Engineer: The target is the middle component of a three-component ABC system from an unclassified Bacillus.

Target sequence: MSIKHIENLSLNPFFCSHILHHFLSGCNSKNAHISVMYLVLPFVFYQDTRTILVKANKKSDIYSVFFDKKENRVSLVGMQERIEFFWEYTNQSLIVGHNEEKFFVDKKITAINVVDYKQMKNIQIREYFRAAHYLGIILSKYDFKDVFIKLGVTIV

Starting minibinder: MIRFKSSGKKSMDSLLIDIFNNFNVESIKTEVSETDDTLSITLYITAYDEDGEEYEFVFDRTFKK

Co-folded model of the target and the binder:
Amino acid sequence: MSIKHIENLSLNPFFCSHILHHFLSGCNSKNAHISVMYLVLPFVFYQDTRTILVKANKKSDIYSVFFDKKENRVSLVGMQERIEFFWEYTNQSLIVGHNEEKFFVDKKITAINVVDYKQMKNIQIREYFRAAHYLGIILSKYDFKDVFIKLGVTIV
Amino acid sequence: MIRFKSSGKKSMDSLLIDIFNNFNVESIKTEVSETDDTLSITLYITAYDEDGEEYEFVFDRTFKK
């Protein structure tokens, strides 16, 4: 079975830059504060949070999706460690995405164009892009500092 | 084994997506080399088509930081 291999195949800066691009495409204003970008890979690459995100819809918010149900709150355990694990992958993906003109990197990261996860034919890869898209919808509804406080995480 | 290399200015992203859409990807090896000024990344992708023929795709890009 190659499902495990798909996850390993996705962890490179080129593929991760696509994940960041789909996240921004889901954001309301098609941008996010640079600190928020460090949440994206931890939420998308962890199966439990990814599975929750692919079931979300446009009305979803972070509280209803992750905090109202006890089983979903458990998926947030270890988030700080995941942020630290993916830190350099996020840095490299930002460099790649900026240079390939997916988005502009400044204090805010702004999408240059919008991408649609439904165009991805590979179902397993599409789930990663869909999860990123809905994470963008969910997180852009709130001030990012409030999100960090609620999640109990620190972005340095 | 059939080998393809791409190190030009053509978007790496469209090529990588096409490979995932049209091939059964077996493995990707990623090499990263970073200096103060540059980030260089090479992907070595092993994949198979629907007839079972083995392909090796190599993508090499260098970016300014």
């Amino acid at each position: 079975m190659s499902i495990k291999h798909i996850e390993n195949l996705s962890l490179n800066p080129f593929f991760c830059s696509h994940i960041l691009h789909h996240f921004l495409s889901g954001c309301n204003s098609k941008n996010a504060h640079i600190s928020v970008m460090y949440l994206v890979l931890p939420f998308v690459f962890y199966q439990d949070t990814r599975t929750i995100l692919v079931k979300a819809n446009k009305k979803s918010d972070i509280y209803s999706v992750f905090f109202d149900k006890k089983e979903n709150r458990v998926s947030l355990v270890g988030m700080q460690e995941r942020i630290e694990f993916f830190w350099e992958y996020t840095n490299q993906s930002l460099i790649v995405g900026h240079n390939e003109e997916k988005f502009f990197v400044d204090k805010k990261i702004t999408a240059i164009n919008v991408v649609d996860y439904k165009q991805m034919k590979n179902i397993q890869i599409r789930e990663y892009f869909r999860a990123a898209h809905y994470l963008g919808i969910i997180l852009s509804k709130y001030d990012f500092k409030d999100v960090f406080i609620k999640l109990g995480v620190t972005i340095v | 084994m059939i080998r393809f290399k791409s190190s030009g200015k053509k978007s790496m992203d469209s090529l990588l997506i096409d490979i995932f859409n049209n091939f059964n990807v077996e493995s990707i090896k990623t090499e990263v080399s970073e200096t103060d000024d540059t980030l260089s990344i090479t992907l070595y992708i092993t994949a198979y088509d629907e007839d079972g023929e083995e392909y090796e795709f190599v993508f090499d890009r260098t970016f300014k930081k």

Analyst: Every structure and effect here comes from computed predictions, not measurements.

Engineer: Binder R61, on strand 4, rests against target F14. Does R61A favour or disfavour predicted binding?

Analyst: It does neither. Alanine still touches F14, so the long, charged side chain seems dispensable. The starting design remains the reference.

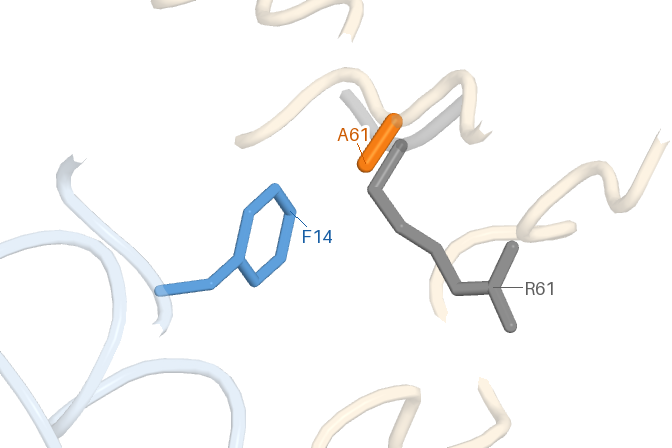
R61A beside target F14, with the old side chain gray, the new one orange and target residues blue. In every panel, a dashed line is a polar contact in that particular model; the description keeps to bonds found in a majority of the models.

Engineer: In helix 1, binder D13 hydrogen-bonds to target H18 and forms a salt bridge with K102, but lies near the similarly charged E100. Is D13E a poorer binder?

Analyst: Yes, it is predicted to be poorer, so we keep aspartate. No reliable bound arrangement emerges, leaving the reason uncertain, though a longer acid may fit badly beside E100.

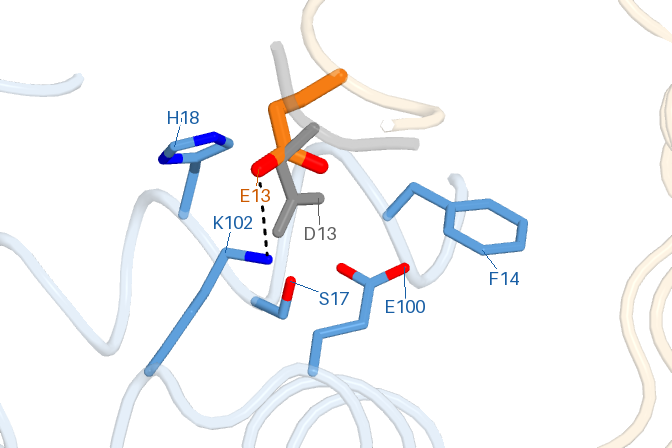
D13E with target H18, E100 and K102.

Engineer: Consider D13S at that same site. Does it raise, lower or preserve binding?

Analyst: It raises predicted binding and becomes the reference. Serine hydrogen-bonds to target S17, E100, K102 and the F14 backbone, while its own backbone bonds to H18 and E100. A small, neutral hydroxyl probably suits this mix of charges, making a partner of E100, which an acid would repel.

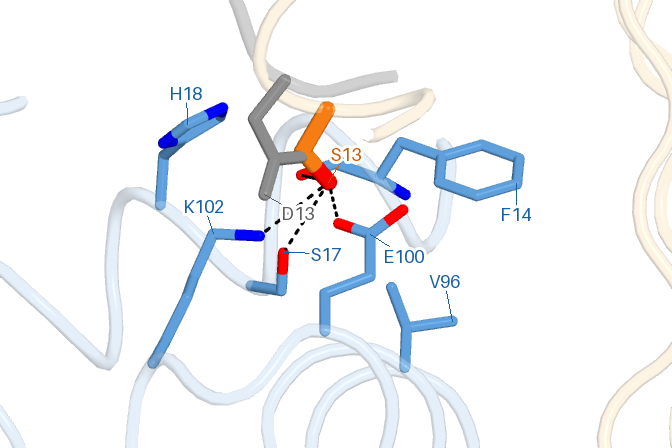
D13S with target F14, S17, H18, E100 and K102.

Engineer: Binder F20, in helix 1, lies against target L9 and I125. Which binds more tightly, F20V or the reference?

Analyst: The reference, by prediction, so F20 stays. Valine touches N122 and I125 but misses L9. Binder V25 also loses L9, and binder N21 loses its contacts with M120 and the K121 backbone. Valine is probably too short to span this hydrophobic patch.

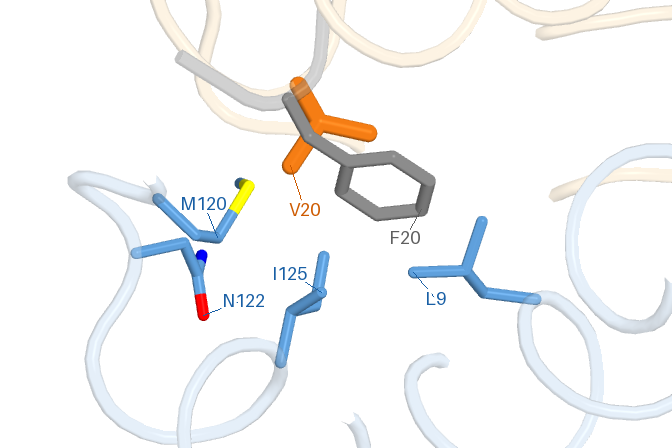
F20V with target L9, M120, N122 and I125.

Engineer: Binder M12, early in helix 1, touches target F14, and its backbone hydrogen-bonds to E100. Is M12P predicted to bind more strongly?

Analyst: Yes, it appears stronger, and we carry it forward. Proline keeps the F14 contact, but the backbone bond goes, as does binder R61's contact with F14. Those losses don't explain a gain. Proline often suits a helix's first turn and may steady it here.

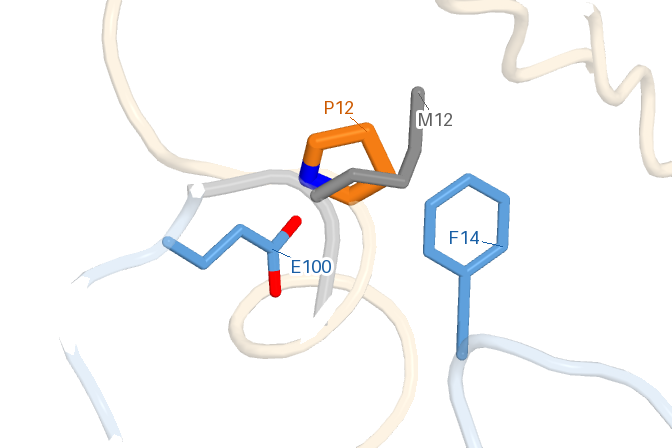
M12P with target F14 and E100.

Engineer: Binder L16, in the same helix, nestles against target F14 and F15. Does L16W favour or disfavour binding?

Analyst: It strongly disfavours predicted binding, so leucine stays. Tryptophan touches F15 and I125 but leaves F14, and binder N21 loses M120. Binder S11 gains a hydrogen bond to E100 and binder R61 regains F14, yet these don't compensate. The bulky ring probably disrupts a snug fit.

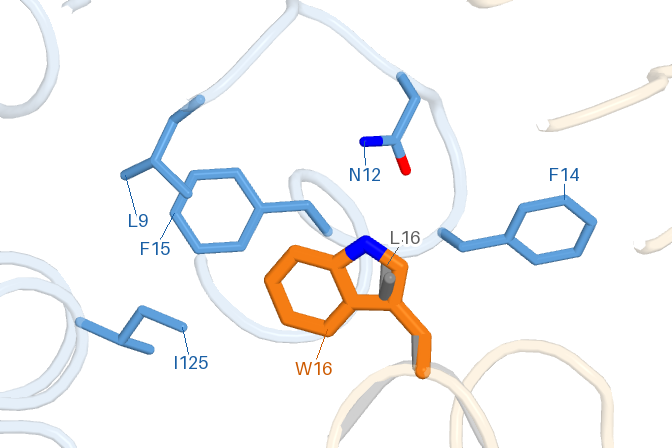
L16W with target F14, F15 and I125.

Engineer: Binder K29, on strand 2, has no consistent contact with the target. Is K29I a poorer binder?

Analyst: No, it is modelled as equivalent and isn't kept. Isoleucine only grazes target K4, apparently too little to matter.

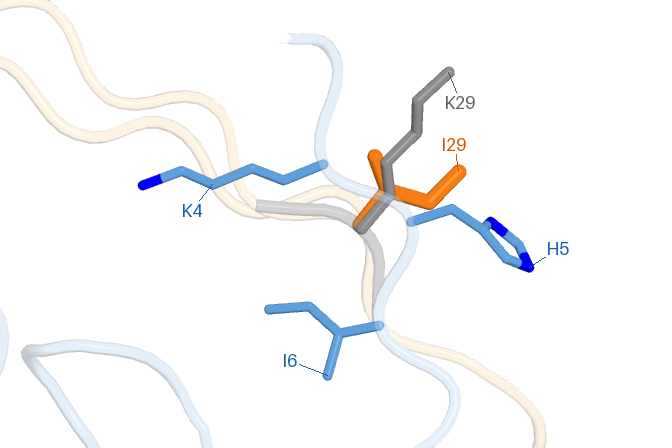
K29I with target K4, H5 and I6.

Engineer: In the reference, binder F20 touches target F15 and I125, with a backbone hydrogen bond to N122. Does F20Y raise, lower or preserve binding?

Analyst: It raises predicted binding, giving a new reference. Tyrosine retains I125 and the N122 bond, touches M120 and hydrogen-bonds to the L9 backbone. Binder I28 and T30 also pair backbones with target N8 and I6, while binder K29 meets E7. The ring likely supplies the reach valine lacked, and its hydroxyl may help anchor the target's N-terminal stretch.

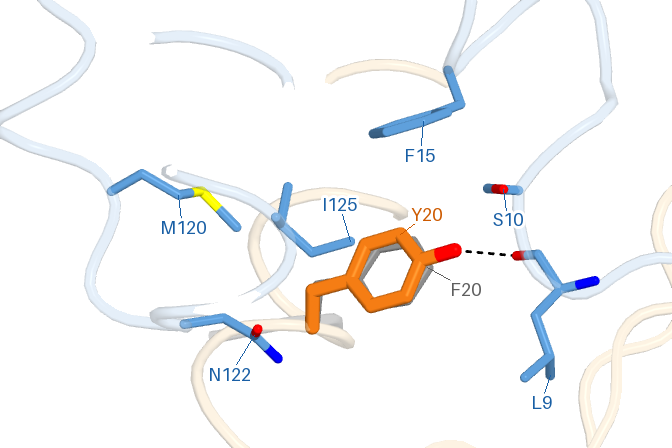
F20Y with target L9, M120, N122 and I125.

Engineer: On strand 2, binder I28 touches target L9 besides pairing with N8, and binder S33 brushes M1, S2 and I3. Which binds more tightly, I28H/S33I or the reference?

Analyst: The reference is predicted to, so both swaps are dropped. Histidine touches L9 and S10 and bonds to the S10 backbone, while I33 finds no lasting partner. The pairings with N8 and I6 vanish, along with binder K29's contact with E7 and binder S13's with F14. Lost strand pairing may be the cost, but neither swap can be blamed individually.

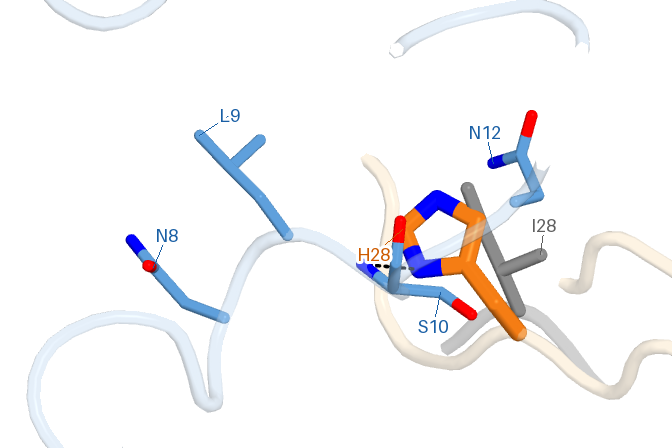
I28H with target N8, L9, S10 and N12.

Engineer: Binder I17, in helix 1, contacts target H18, M120 and F129, and binder E26, on strand 2, skims L9. Is I17N/E26Q predicted to bind more strongly?

Analyst: No, it appears comparable, and the reference stands. Asparagine keeps H18 and M120 and adds a hydrogen bond to H18, but loses F129. Q26 still skims L9. Binder S13 gains a backbone bond to E100, while binder N21 loses its bond to N122. The gains and losses may cancel.

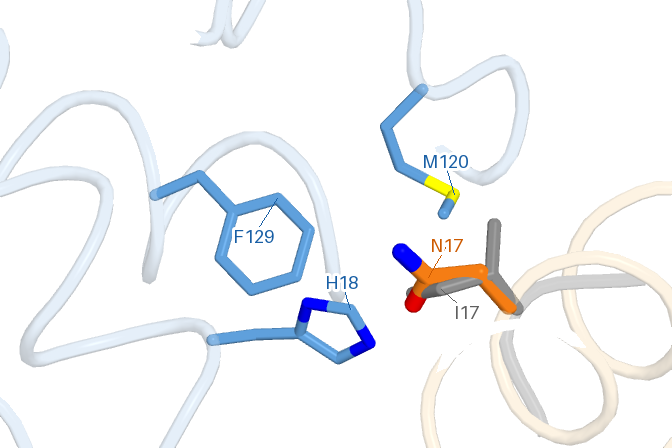
I17N with target H18, M120 and F129.

Engineer: Binder F63, on strand 4, sits against target F14, V96 and N99. Does F63Q favour or disfavour binding?

Analyst: It disfavours binding in the prediction and is set aside. Glutamine reaches I95, V96 and N99 but not F14, and binder I28 loses its pairing with N8. A flexible amide is probably a poor substitute for a ring against F14.

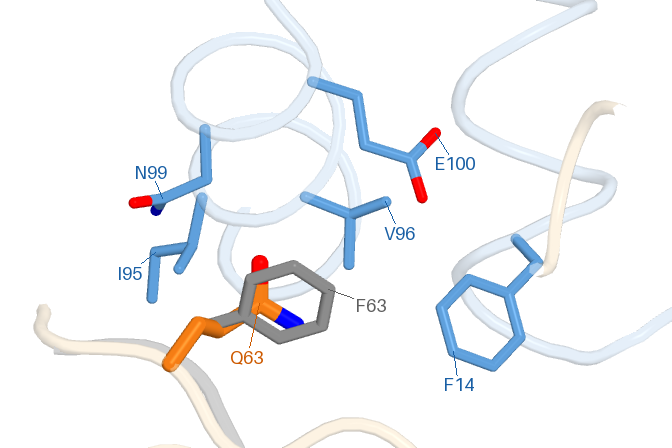
F63Q with target F14, I95, V96 and N99.

Engineer: Binder F59, on that strand too, has no regular target partner, while F63 has the contacts just described. Is F59L/F63Y a poorer binder?

Analyst: No, it is predicted to be better, and both swaps enter the reference. Tyrosine keeps F14, V96 and N99, adds I95 and E100, and hydrogen-bonds to E100, as binder S11 now does. L59 just brushes F14. A ring with a polar tip plausibly suits this partly hydrophobic, partly charged site, but the pair shares the credit.

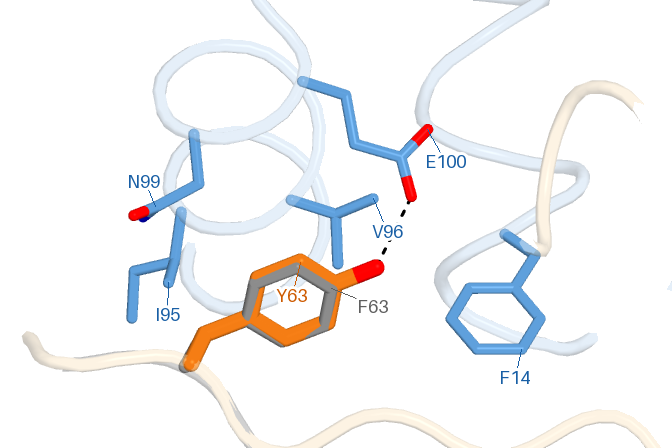
F63Y with target F14, I95, V96, N99 and E100.

Engineer: Binder S14, in helix 1, scarcely meets target H18. Does S14D raise, lower or preserve binding?

Analyst: It preserves predicted binding and isn't adopted. Aspartate only grazes H18 and K102, probably too peripherally for its charge to help.

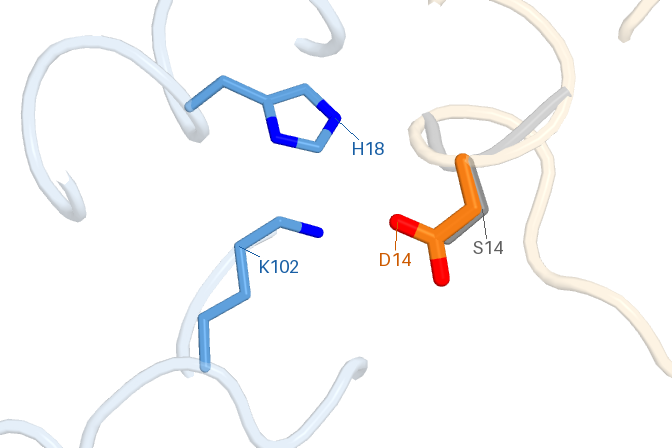
S14D with target H18 and K102.

Engineer: Binder I17 still contacts target H18, M120 and F129. Which binds more tightly, I17L or the reference?

Analyst: Neither; their predictions look equivalent, so isoleucine remains. Leucine meets the same residues, suggesting that the exact branching matters little.

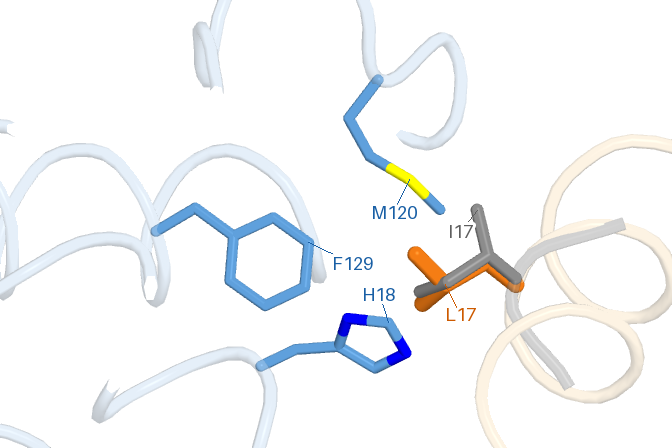
I17L with target H18, M120 and F129.

Engineer: Binder N21, in helix 1, touches target M120 and K121 and hydrogen-bonds to the backbones of K121 and N122. Is N21D predicted to bind more strongly?

Analyst: No, it appears comparable, and we retain asparagine. Aspartate reproduces those contacts. The bonding is to backbone, which may be why adding a charge near K121 brings no gain.

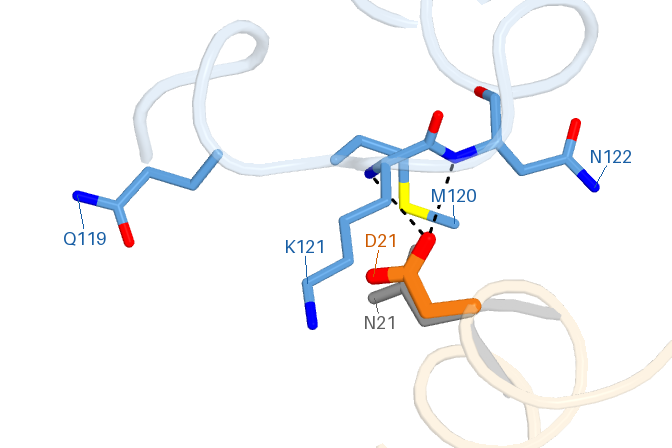
N21D with target M120, K121 and N122.

Engineer: Binder I41, on strand 3, leans on target P13 and F14. Does I41V favour or disfavour binding?

Analyst: Neither, as modelled, so the reference is unchanged. Valine reaches both residues, and the extra carbon of isoleucine seems unnecessary.

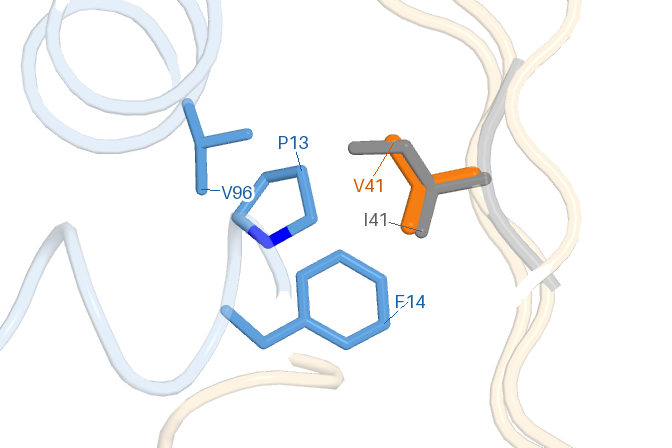
I41V with target P13, F14 and V96.

Engineer: Binder K64, on strand 4, hydrogen-bonds through its backbone to target N99. Is K64A a poorer binder?

Analyst: No, it is computed to be equivalent and isn't carried forward. Alanine makes the same bond, which presumably doesn't depend on the side chain.

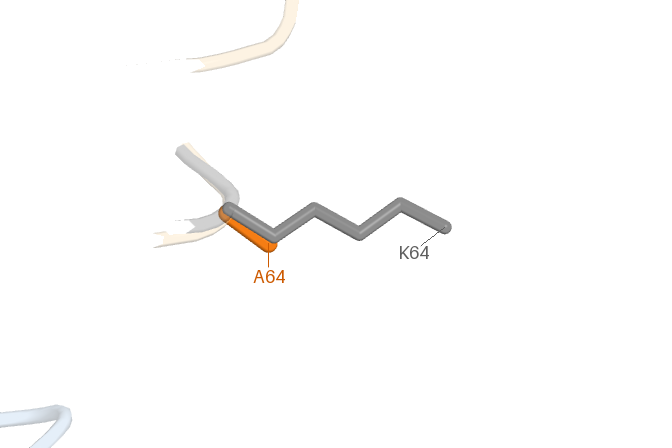
K64A, with no target residue near enough to draw.

Engineer: Return to binder N21, against the target loop from M120 to N122. Does N21Q raise, lower or preserve binding?

Analyst: It preserves predicted binding, and N21 stays. Glutamine still touches M120 and K121 but bonds to the backbones of Q119 and K121, while binder Y20 loses its bond to N122. The loop seems to accept several polar arrangements.

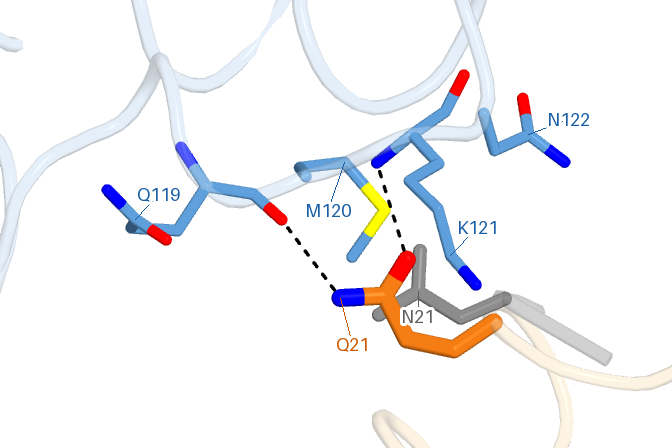
N21Q with target Q119, M120, K121 and N122.

Engineer: Which candidate is best overall?

Analyst: The one carrying M12P/D13S/F20Y/F59L/F63Y. It is predicted to bind far better than the starting design, with a confidently modelled interface.

Final sequence: MIRFKSSGKKSPSSLLIDIYNNFNVESIKTEVSETDDTLSITLYITAYDEDGEEYEFVLDRTYKK

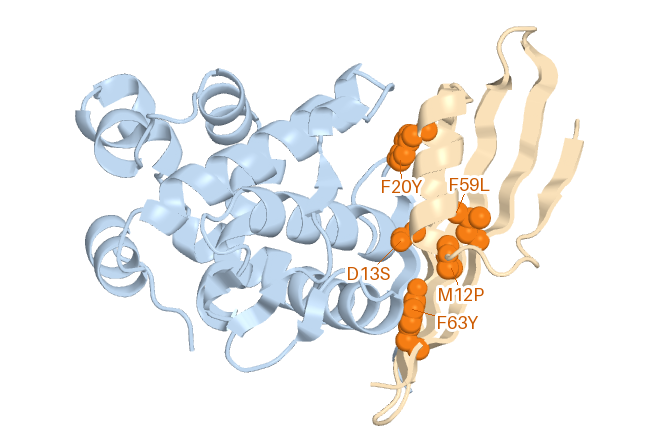
The whole final complex, with the target pale blue, the binder pale orange and side chains that differ from the start as orange spheres.

Engineer: What does this target want from a binder?

Analyst: The predictions favour hydrophobic cover around target F14, supplied by binder P12, L16, I41, L43 and Y63. At the charged site formed by target E100 and K102, they favour a small, neutral hydrogen-bonder at binder position 13. Binder positions 20 and 63 suit aromatic rings, particularly tyrosine, which can bond to the target's L9 backbone and E100 respectively, although Y63 is only assessed alongside L59.

There is latitude elsewhere in the binder: isoleucine or leucine at 17, isoleucine or valine at 41, and asparagine, aspartate or glutamine at 21. The individual swaps at 14, 29, 61 and 64 make little difference. The predictions argue against an acid at 13, tryptophan at 16, valine at 20, glutamine at 63, and the combination I28H/S33I.